# Fitting an antibody to a STAS/SEC14 domain protein

How does an antibody cover a greasy patch when the ground around it is charged? That is the problem posed by this STAS/SEC14 domain-containing protein from Sphingomonas chungangi. The site combines helical leucine and methionine with acidic loops, nearby lysines and a proline-rich tail.

Target sequence: MIERVWDEETGIIYVSGLGEWTQADVDDHYSALRRMIGDLRREGKPIRVLSDISQATRQGYAREEHILTQMRRTFRAGDRVAMVTAGASDKAYVRSIVTGLDIAVFASKLPAEMWLLLDEVGAPPPSP

Starting antibody Fv: VH: QVQLVQSGAELKKPGSSVKVSCKASGYNLEYIIFNWVKQAPGQGLEWIGRISRLNDKTHYNQDFKDKATLTVDKSTNTAYMELSSLRSEDTAVYYCARELAHVLYDWGQGTLVTVSS VL: DIQMTQSPSTLSASVGDRVTITCKASENVSEYLSWYQQKPGKAPKLLIYGISYLLTGVPSRFSGSGSGTDFTLTISSLQPDDFATYYCGQSKKDPITFGQGTKVEVK

Predicted starting complex, target first:
């Protein structure tokens, strides 16, 4: 299951991905996300996404490649996208998958939120 | 960069009220969340509450709910804290701070409020 | 309310000393633990958030560690600029609460 909520108070789109996803789950999510992003761009708002996948299972190669294709269709230069994993092991796995995309990967929510909210564009993710 | 500039020191009599201001400057101020913190002389830090510039939503420390009132003027990006029914125990430096990701990231210079008869 | 207990209350140290300040929360605060430095007549200054993340411009001699309820601020080699009062603070639950402070002073 994948859900998305725009938090007006912070200007962050929160995405929550739980468990294993079908192709329809992924397609429905990215269709809805692109509509939400389109609305925000028309309002002149920056795009900041926190994708919490800390409770997702590993999806497998074919699903992961499809997700990467959807990410490339959705995000543009200047967007800030953070992915949050369950811990250091999952962080390394997810980092290896999204290599080549402008996506920051974190092992917890707090540093991801801080990175999304800081004024400096393109700042590298903090490392403990 | 965001900077927070507070109003000047206040000398007040018991039973009166005071309104302290905190003006934010910089860019990306639309989503600013102002927090207020009390520091009595020689004492530690005590959280009063916060207010969102965007929607005026407030959250108060229960200990200050009947003492402090938080407001914001969106046109000037200025937060206000009003302390009512002042007593000697309200003598303190009051700080505003900008919250980012639940962290008090930037701090104003503080406003000394002195309550004496 | 989450109680934050800081120790020691006062610490006498010399330049070059390793300084350790501890902070204990009455319940799990997860990663929502920050450290602040305050000098006399000045506002608090954020040093560390999320247990261990140093702000840009904070010297690398500062470090934070711990988990859950038990946290430590370490200054590996104390410098003259580091004589100050240090506070831990939790922001997992309202009200935000702080330790009582640790004054690091000249021995």
């Amino acid at each position: 299951m994948i859900e998305r909520v725009w938090d007006e108070e912070t200007g962050i789109i929160y995405v929550s991905g739980l468990g294993e996803w079908t192709q329809a789950d992924v397609d429905d999510h990215y269709s809805a996300l692109r509509r939400m992003i389109g609305d925000l761009r028309r309002e002149g708002k920056p795009i900041r996404v926190l994708s919490d996948i800390s409770q997702a299972t590993r999806q497998g190669y074919a699903r992961e490649e499809h997700i990467l294709t959807q990410m490339r269709r959705t995000f543009r230069a200047g967007d800030r996208v953070a992915m949050v994993t369950a811990g250091a092991s999952d962080k390394a796995y997810v980092r290896s998958i999204v290599t080549g995309l402008d996506i920051a990967v974190f092992a917890s929510k707090l540093p991801a939120e801080m990175w999304l909210l800081l004024d400096e564009v393109g700042a590298p993710p903090p490392s403990p | 960069q965001v900077q927070l500039v507070q109003s000047g020191a206040e000398l007040k009599k018991p039973g009166s009220s005071v309104k302290v201001s905190c003006k934010a400057s910089g860019y990306n101020l639309e989503y600013i969340i102002f927090n207020w913190v009390k520091q009595a002389p020689g004492q530690g830090l005590e959280w009063i509450g916060r207010i969102s510039r965007l929607n005026d939503k407030t959250h108060y420390n229960q200990d200050f709910k009947d003492k402090a009132t938080l407001t914001v003027d969106k046109s000037t990006n200025t937060a206000y804290m009003e302390l009512s029914s002042l007593r000697s125990e309200d003598t303190a430096v009051y700080y505003c701070a900008r919250e980012l990701a639940h962290v008090l990231y930037d701090w104003g210079q503080g406003t000394l409020v002195t309550v004496s008869s | 309310d989450i109680q934050m207990t800081q120790s020691p209350s006062t610490l006498s140290a010399s330049v070059g000393d390793r300084v350790t300040i501890t902070c204990k929360a009455s319940e799990n605060v997860s990663e929502y633990l920050s450290w602040y430095q305050q000098k006399p007549g000045k506002a608090p200054k954020l040093l560390i958030y999320g247990i261990s993340y140093l702000l840009t411009g904070v010297p690398s001699r500062f470090s934070g560690s711990g988990s859950g309820t038990d946290f430590t601020l370490t200054i590996s080699s104390l410098q003259p600029d580091d004589f100050a009062t240090y506070y831990c603070g939790q922001s997992k639950k309202d009200p935000i609460t702080f330790g009582q402070g640790t004054k690091v002073e000249v021995k």

Every structure and outcome here comes from computation, with nothing measured at the bench. Numbering is sequential along each chain, and antibody residues are marked heavy-chain or light-chain. Each mutant is built from, and compared with, the best design so far: the incumbent.

## Light-chain Y53F

Q: What happens when this CDR-L2 tyrosine loses its hydroxyl?

A: Predicted binding is about the same, so the incumbent stays. The tyrosine lies against target P111 and the tail, P126 to P128. Phenylalanine keeps P111 and P128, while light-chain E31 loses its hydrogen bond to target S108. The hydroxyl appears dispensable.

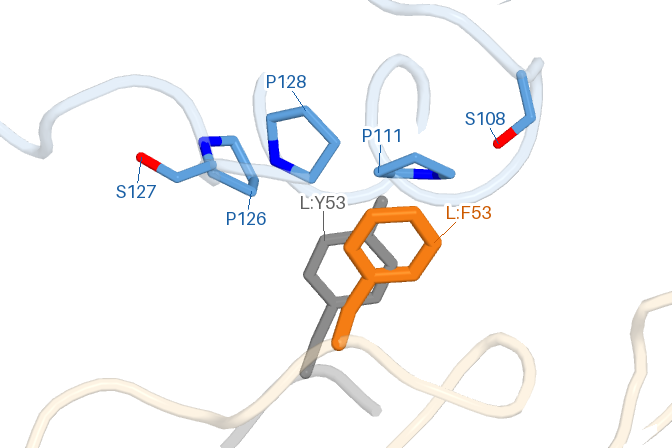
Light-chain Y53F, with the old side chain gray, the new one orange, and target S108, P111 and P126 to P128 blue. Dashes in these pictures mark polar contacts in a single prediction; the text follows the consensus of the predictions, so the two can differ.

## Heavy-chain H102Y and light-chain E31I

Q: How do a CDR-H3 tyrosine and a CDR-L1 isoleucine fare together?

A: The mutant is predicted to bind far worse and is discarded. Heavy-chain H102 only grazes target E113, while light-chain E31 hydrogen-bonds to S108 and touches L110. Isoleucine cannot make that bond, but the mutant has no reliable modelled arrangement, and neither swap can be singled out.

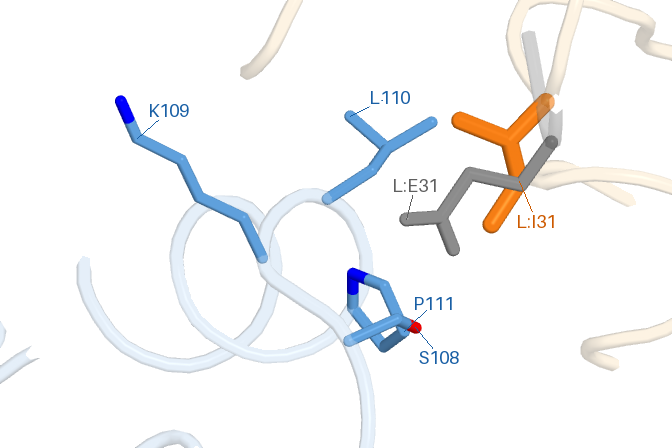
Light-chain E31I beside target S108 to P111.

## Light-chain Y32F

Q: Does the hydroxyl matter on this CDR-L1 tyrosine?

A: Computed binding goes down, and the tyrosine stays. Both rings rest on target L110, and the only other contact lost is between light-chain Y53 and target S127. The contacts leave the cost largely unexplained.

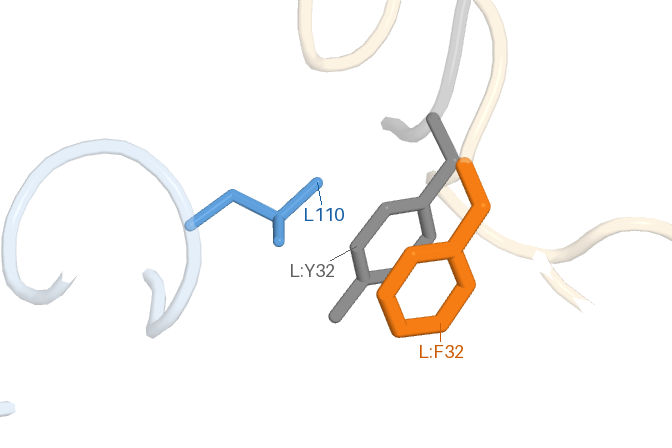
Light-chain Y32F beside target L110.

## Heavy-chain E30Q and light-chain Y49K

Q: What comes of removing a CDR-H1 acid and adding a framework lysine?

A: Predicted binding is much weaker, and both swaps are dropped. In the incumbent, heavy-chain E30 forms a salt bridge with target K45, and light-chain Y49 covers L110 and M114. Losing the charge pair or placing lysine on a greasy surface could each hurt, but the mutant's placement is too uncertain to tell.

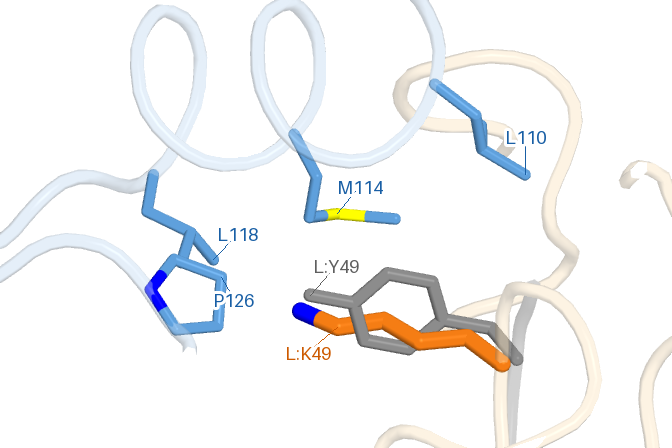
Light-chain Y49K, laid onto the earlier design's pose, near target L110, M114, L118 and P126.

## Light-chain Y53W

Q: How does a larger ring fare in CDR-L2?

A: It is predicted to improve binding, giving a new incumbent. Tryptophan keeps target P111 and S127, gives up P126 and P128 in this model, and reaches F106 on a strand. Its broad face probably suits this aromatic and proline surface.

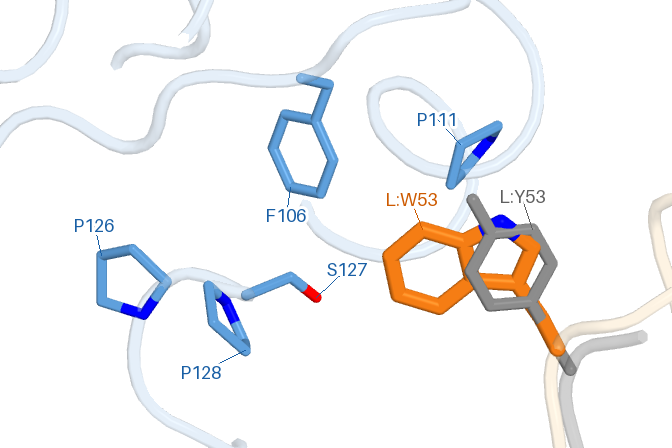
Light-chain Y53W among target F106, P111 and P126 to P128.

## Heavy-chain Y27R and R98V

Q: What if CDR-H1 gains an arginine while CDR-H3 loses one?

A: The pair is predicted to impair binding and is not kept. Heavy-chain Y27 leans on target D119, and arginine there forms a salt bridge instead. But heavy-chain R98 already bridges to D119, and its replacement valine makes no lasting target contact. Relocating the bridge seems a poor trade, though the swaps' effects cannot be separated.

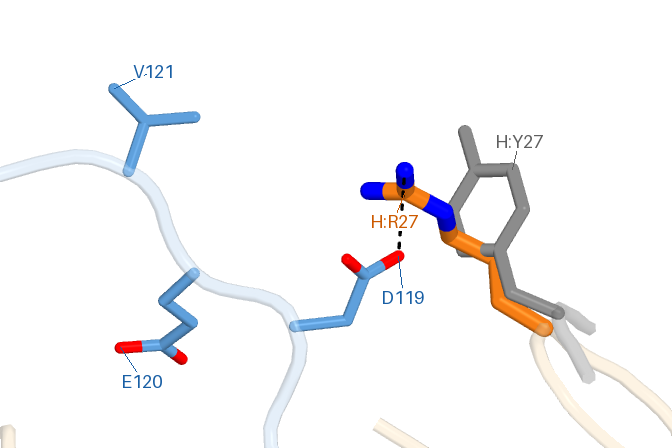
Heavy-chain Y27R near target D119, E120 and V121.

## Heavy-chain N55H

Q: How does histidine compare with asparagine in CDR-H2?

A: Computed binding hardly moves, and asparagine remains. Its hydrogen bond to target E9 gives way to histidine packing against E8, which heavy-chain L54 no longer touches. Light-chain W53 also loses target F106. The hydrogen bond looks replaceable.

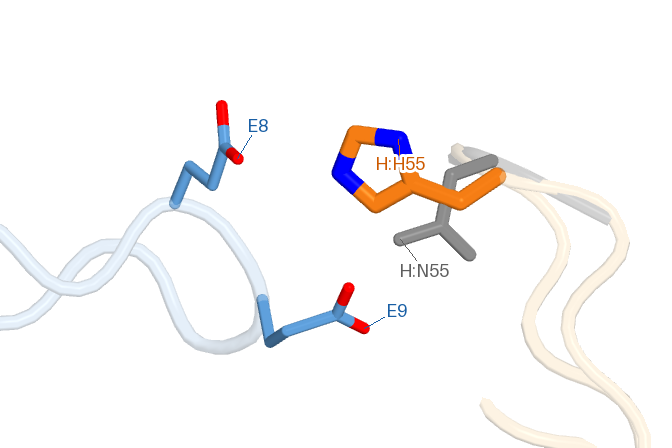
Heavy-chain N55H beside target E8 and E9.

## Light-chain S30D and G50A

Q: What do an acid in CDR-L1 and a methyl group in CDR-L2 do?

A: Predicted binding is stronger, and both swaps join the incumbent. Neither serine nor aspartate at light-chain 30 holds a target contact. At light-chain 50, glycine barely reaches target L110, whereas alanine sits against L110 and P111. Filling that space is a plausible explanation, but neither swap is tested alone.

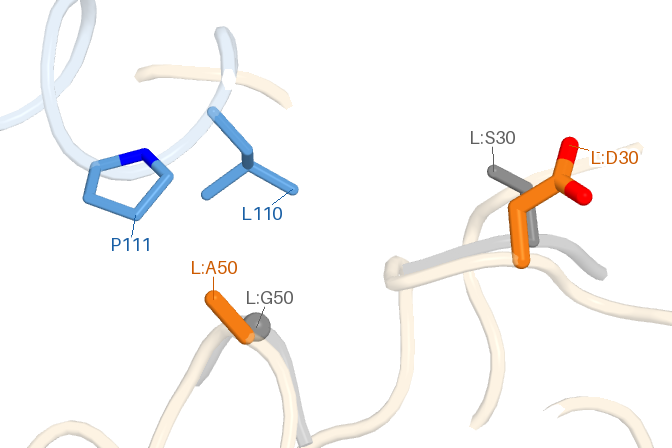
Light-chain G50A and S30D, with target L110 and P111.

## Heavy-chain Y31D

Q: What does aspartate do at this CDR-H1 position?

A: This mutant is predicted to bind worse and is set aside. Tyrosine lies along target E9, T10 and G11; aspartate just brushes E9 and T10, and heavy-chain N55 loses its bond to E9. A short, negative side chain likely covers too little and is repelled by the acidic loop.

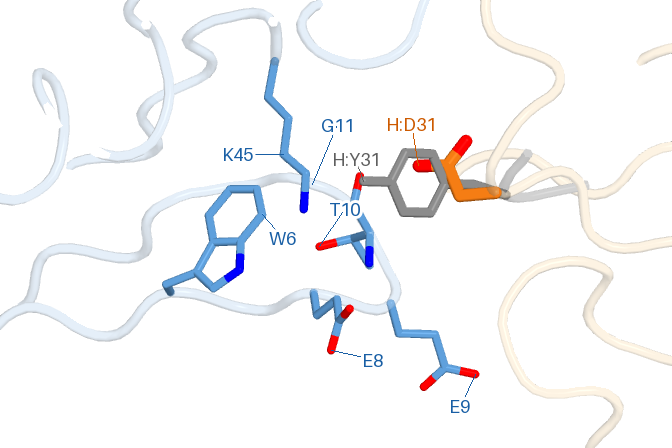
Heavy-chain Y31D near target W6, E8 to G11, and K45.

## Light-chain W53R

Q: What happens with arginine in place of the CDR-L2 tryptophan?

A: Computed binding falls, so tryptophan stays. In the incumbent, the ring spans target F106, P111, P126 and S127, while arginine retains only P111. Together with the phenylalanine and tyrosine results, this suggests a preference for aromatic surface over length or charge.

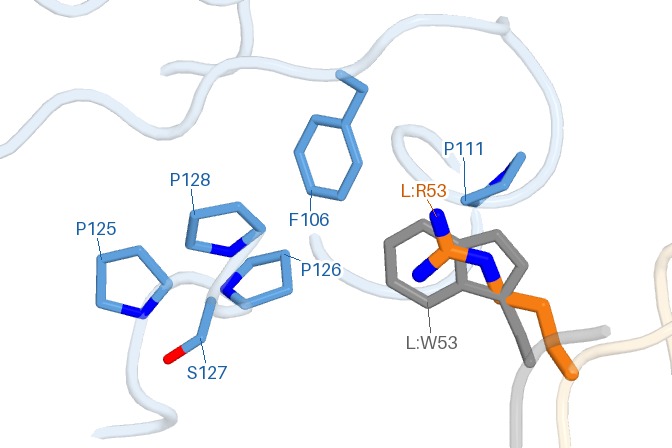
Light-chain W53R among target F106, P111 and P125 to P128.

## Heavy-chain Y27D and light-chain Y49V

Q: How does the design respond to shrinking a CDR-H1 tyrosine and a framework tyrosine?

A: Computed binding drops sharply, and the incumbent stands. Heavy-chain Y27 by now only skims target D119, and aspartate makes no steady contact. Light-chain V49 still touches target M114, but its neighbors shift: light-chain Y32 leaves L110, and light-chain W53 trades F106 for M114. Lost bulk or repulsion from D119 could be responsible.

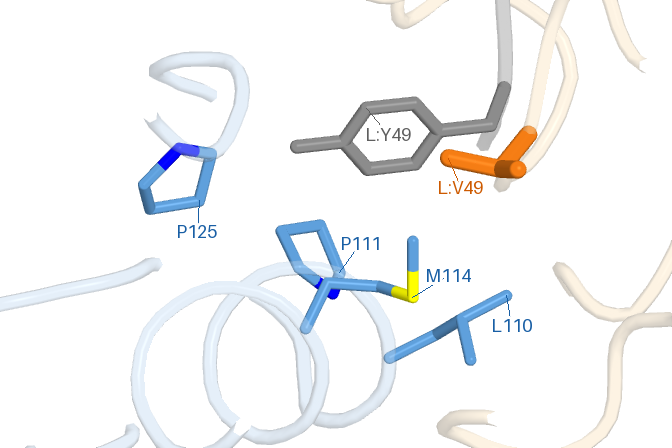
Light-chain Y49V near target L110, P111, M114 and P125.

## Light-chain E31D and S52G

Q: What follows from trimming side chains in CDR-L1 and CDR-L2?

A: Predicted binding is essentially unchanged, and neither swap is adopted. Aspartate preserves the glutamate's hydrogen bond to target S108 but loses its packing and backbone bond with L110. Glycine grazes target P128, where serine had no stable contact. New contacts, from heavy-chain K57 to target E9 and heavy-chain V103 to L110, may compensate.

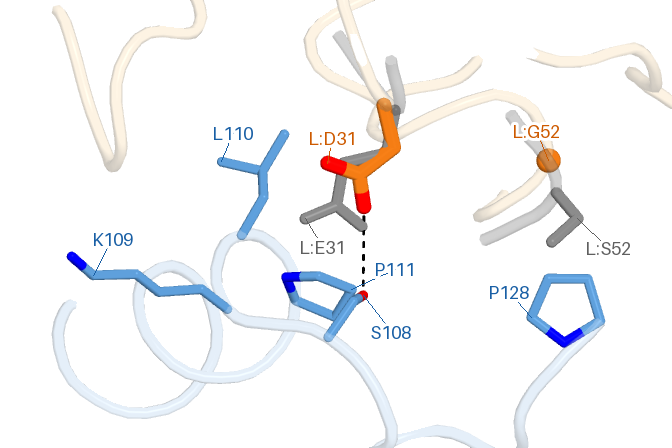
Light-chain E31D and S52G, with target S108 to P111 and P128.

## Heavy-chain Y31R

Q: What does arginine do at this CDR-H1 position?

A: The mutant is predicted to bind better and becomes the incumbent. Arginine keeps the tyrosine's packing along target E9, T10 and G11 and adds a hydrogen bond to the E8 backbone. Given aspartate's result, reach and positive charge seem to suit this loop, despite the like charge of nearby target K45.

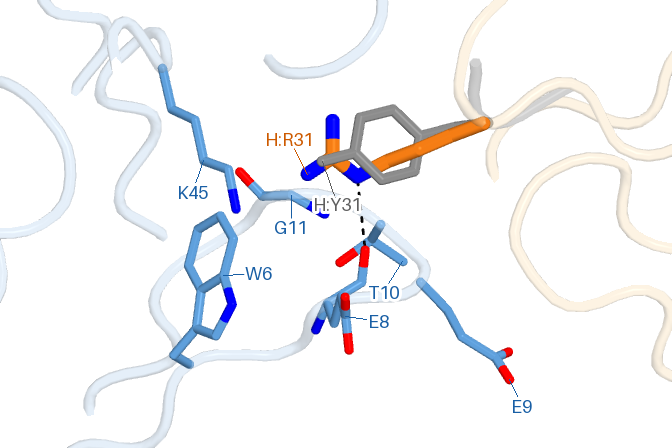
Heavy-chain Y31R near target W6, E8 to G11, and K45.

## Heavy-chain A101G

Q: What is the effect of removing a methyl group from CDR-H3?

A: Predicted binding is weaker, so alanine is retained. It nestles against target E113 and M114, whereas glycine makes only glancing contact with L110, M114 and L117. Heavy-chain H102 gains L110 and a hydrogen bond to E113, but heavy-chain V103 loses M114. The methyl may both fill space and steady the loop.

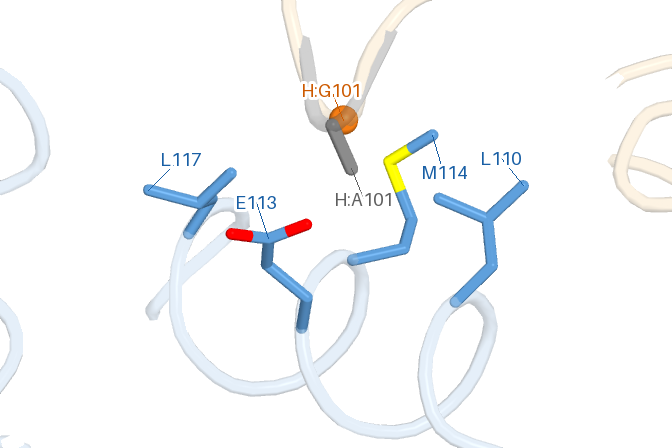
Heavy-chain A101G against target L110, E113, M114 and L117.

## Heavy-chain L54K and light-chain Y49V

Q: How does a CDR-H2 lysine combine with the framework valine?

A: The combination is predicted to impair binding severely and is rejected. Lysine, like leucine, packs against target E8, with no salt bridge. Valine keeps target M114 and adds L110, while light-chain W53 loses P126. These modest shifts do not explain so large a drop. Every mutant lacking light-chain Y49 fares far worse, which casts suspicion on its loss, though each carries another swap.

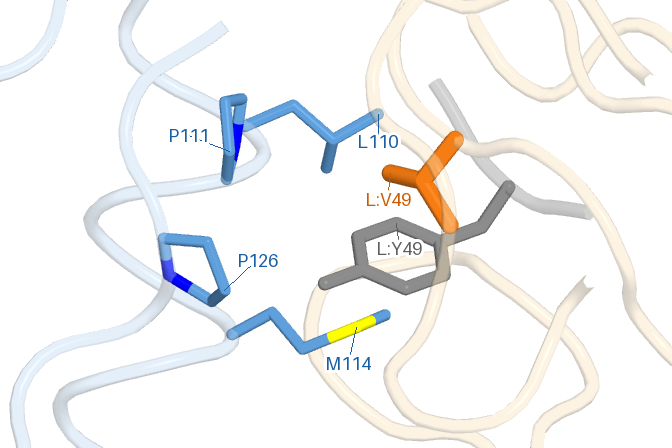
Light-chain Y49V near target L110, P111, M114 and P126.

## The best design

The overall best carries heavy-chain Y31R and light-chain S30D, G50A and Y53W. It is predicted to bind far better than the start, with a confidently modelled interface.

Final sequence: VH: QVQLVQSGAELKKPGSSVKVSCKASGYNLERIIFNWVKQAPGQGLEWIGRISRLNDKTHYNQDFKDKATLTVDKSTNTAYMELSSLRSEDTAVYYCARELAHVLYDWGQGTLVTVSS VL: DIQMTQSPSTLSASVGDRVTITCKASENVDEYLSWYQQKPGKAPKLLIYAISWLLTGVPSRFSGSGSGTDFTLTISSLQPDDFATYYCGQSKKDPITFGQGTKVEVK

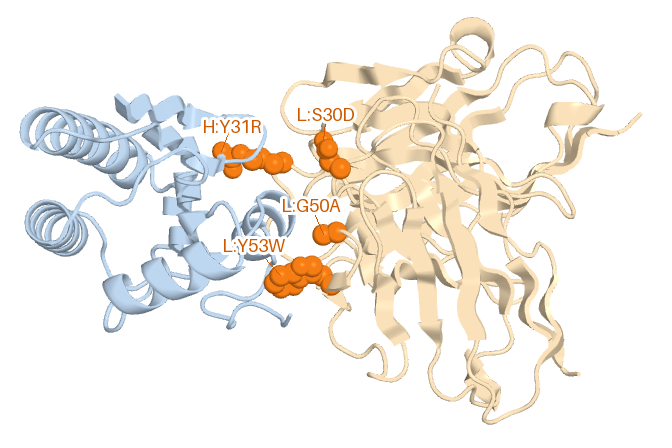
The final complex, with the target pale blue, the antibody pale orange and the changed side chains as orange spheres.

## What this target wants

The predictions favor close, nonpolar cover of the target helix. Heavy-chain L100, A101, V103 and Y105 and light-chain Y49 gather around target M114, while light-chain Y32 and A50 meet L110. Beside them, light-chain 53 does best with a broad aromatic spanning target F106, P111 and the tail.

At the polar edges, they favor a long, positive side chain at heavy-chain 31 for the acidic target loop, and tolerate either acid at light-chain 31 for the bond to target S108.

They disfavor aspartate at heavy-chain 31, glycine at heavy-chain 101, arginine at light-chain 53 and phenylalanine at light-chain 32. Light-chain Y49 and heavy-chain R98 also look worth keeping, although that evidence comes only from paired swaps.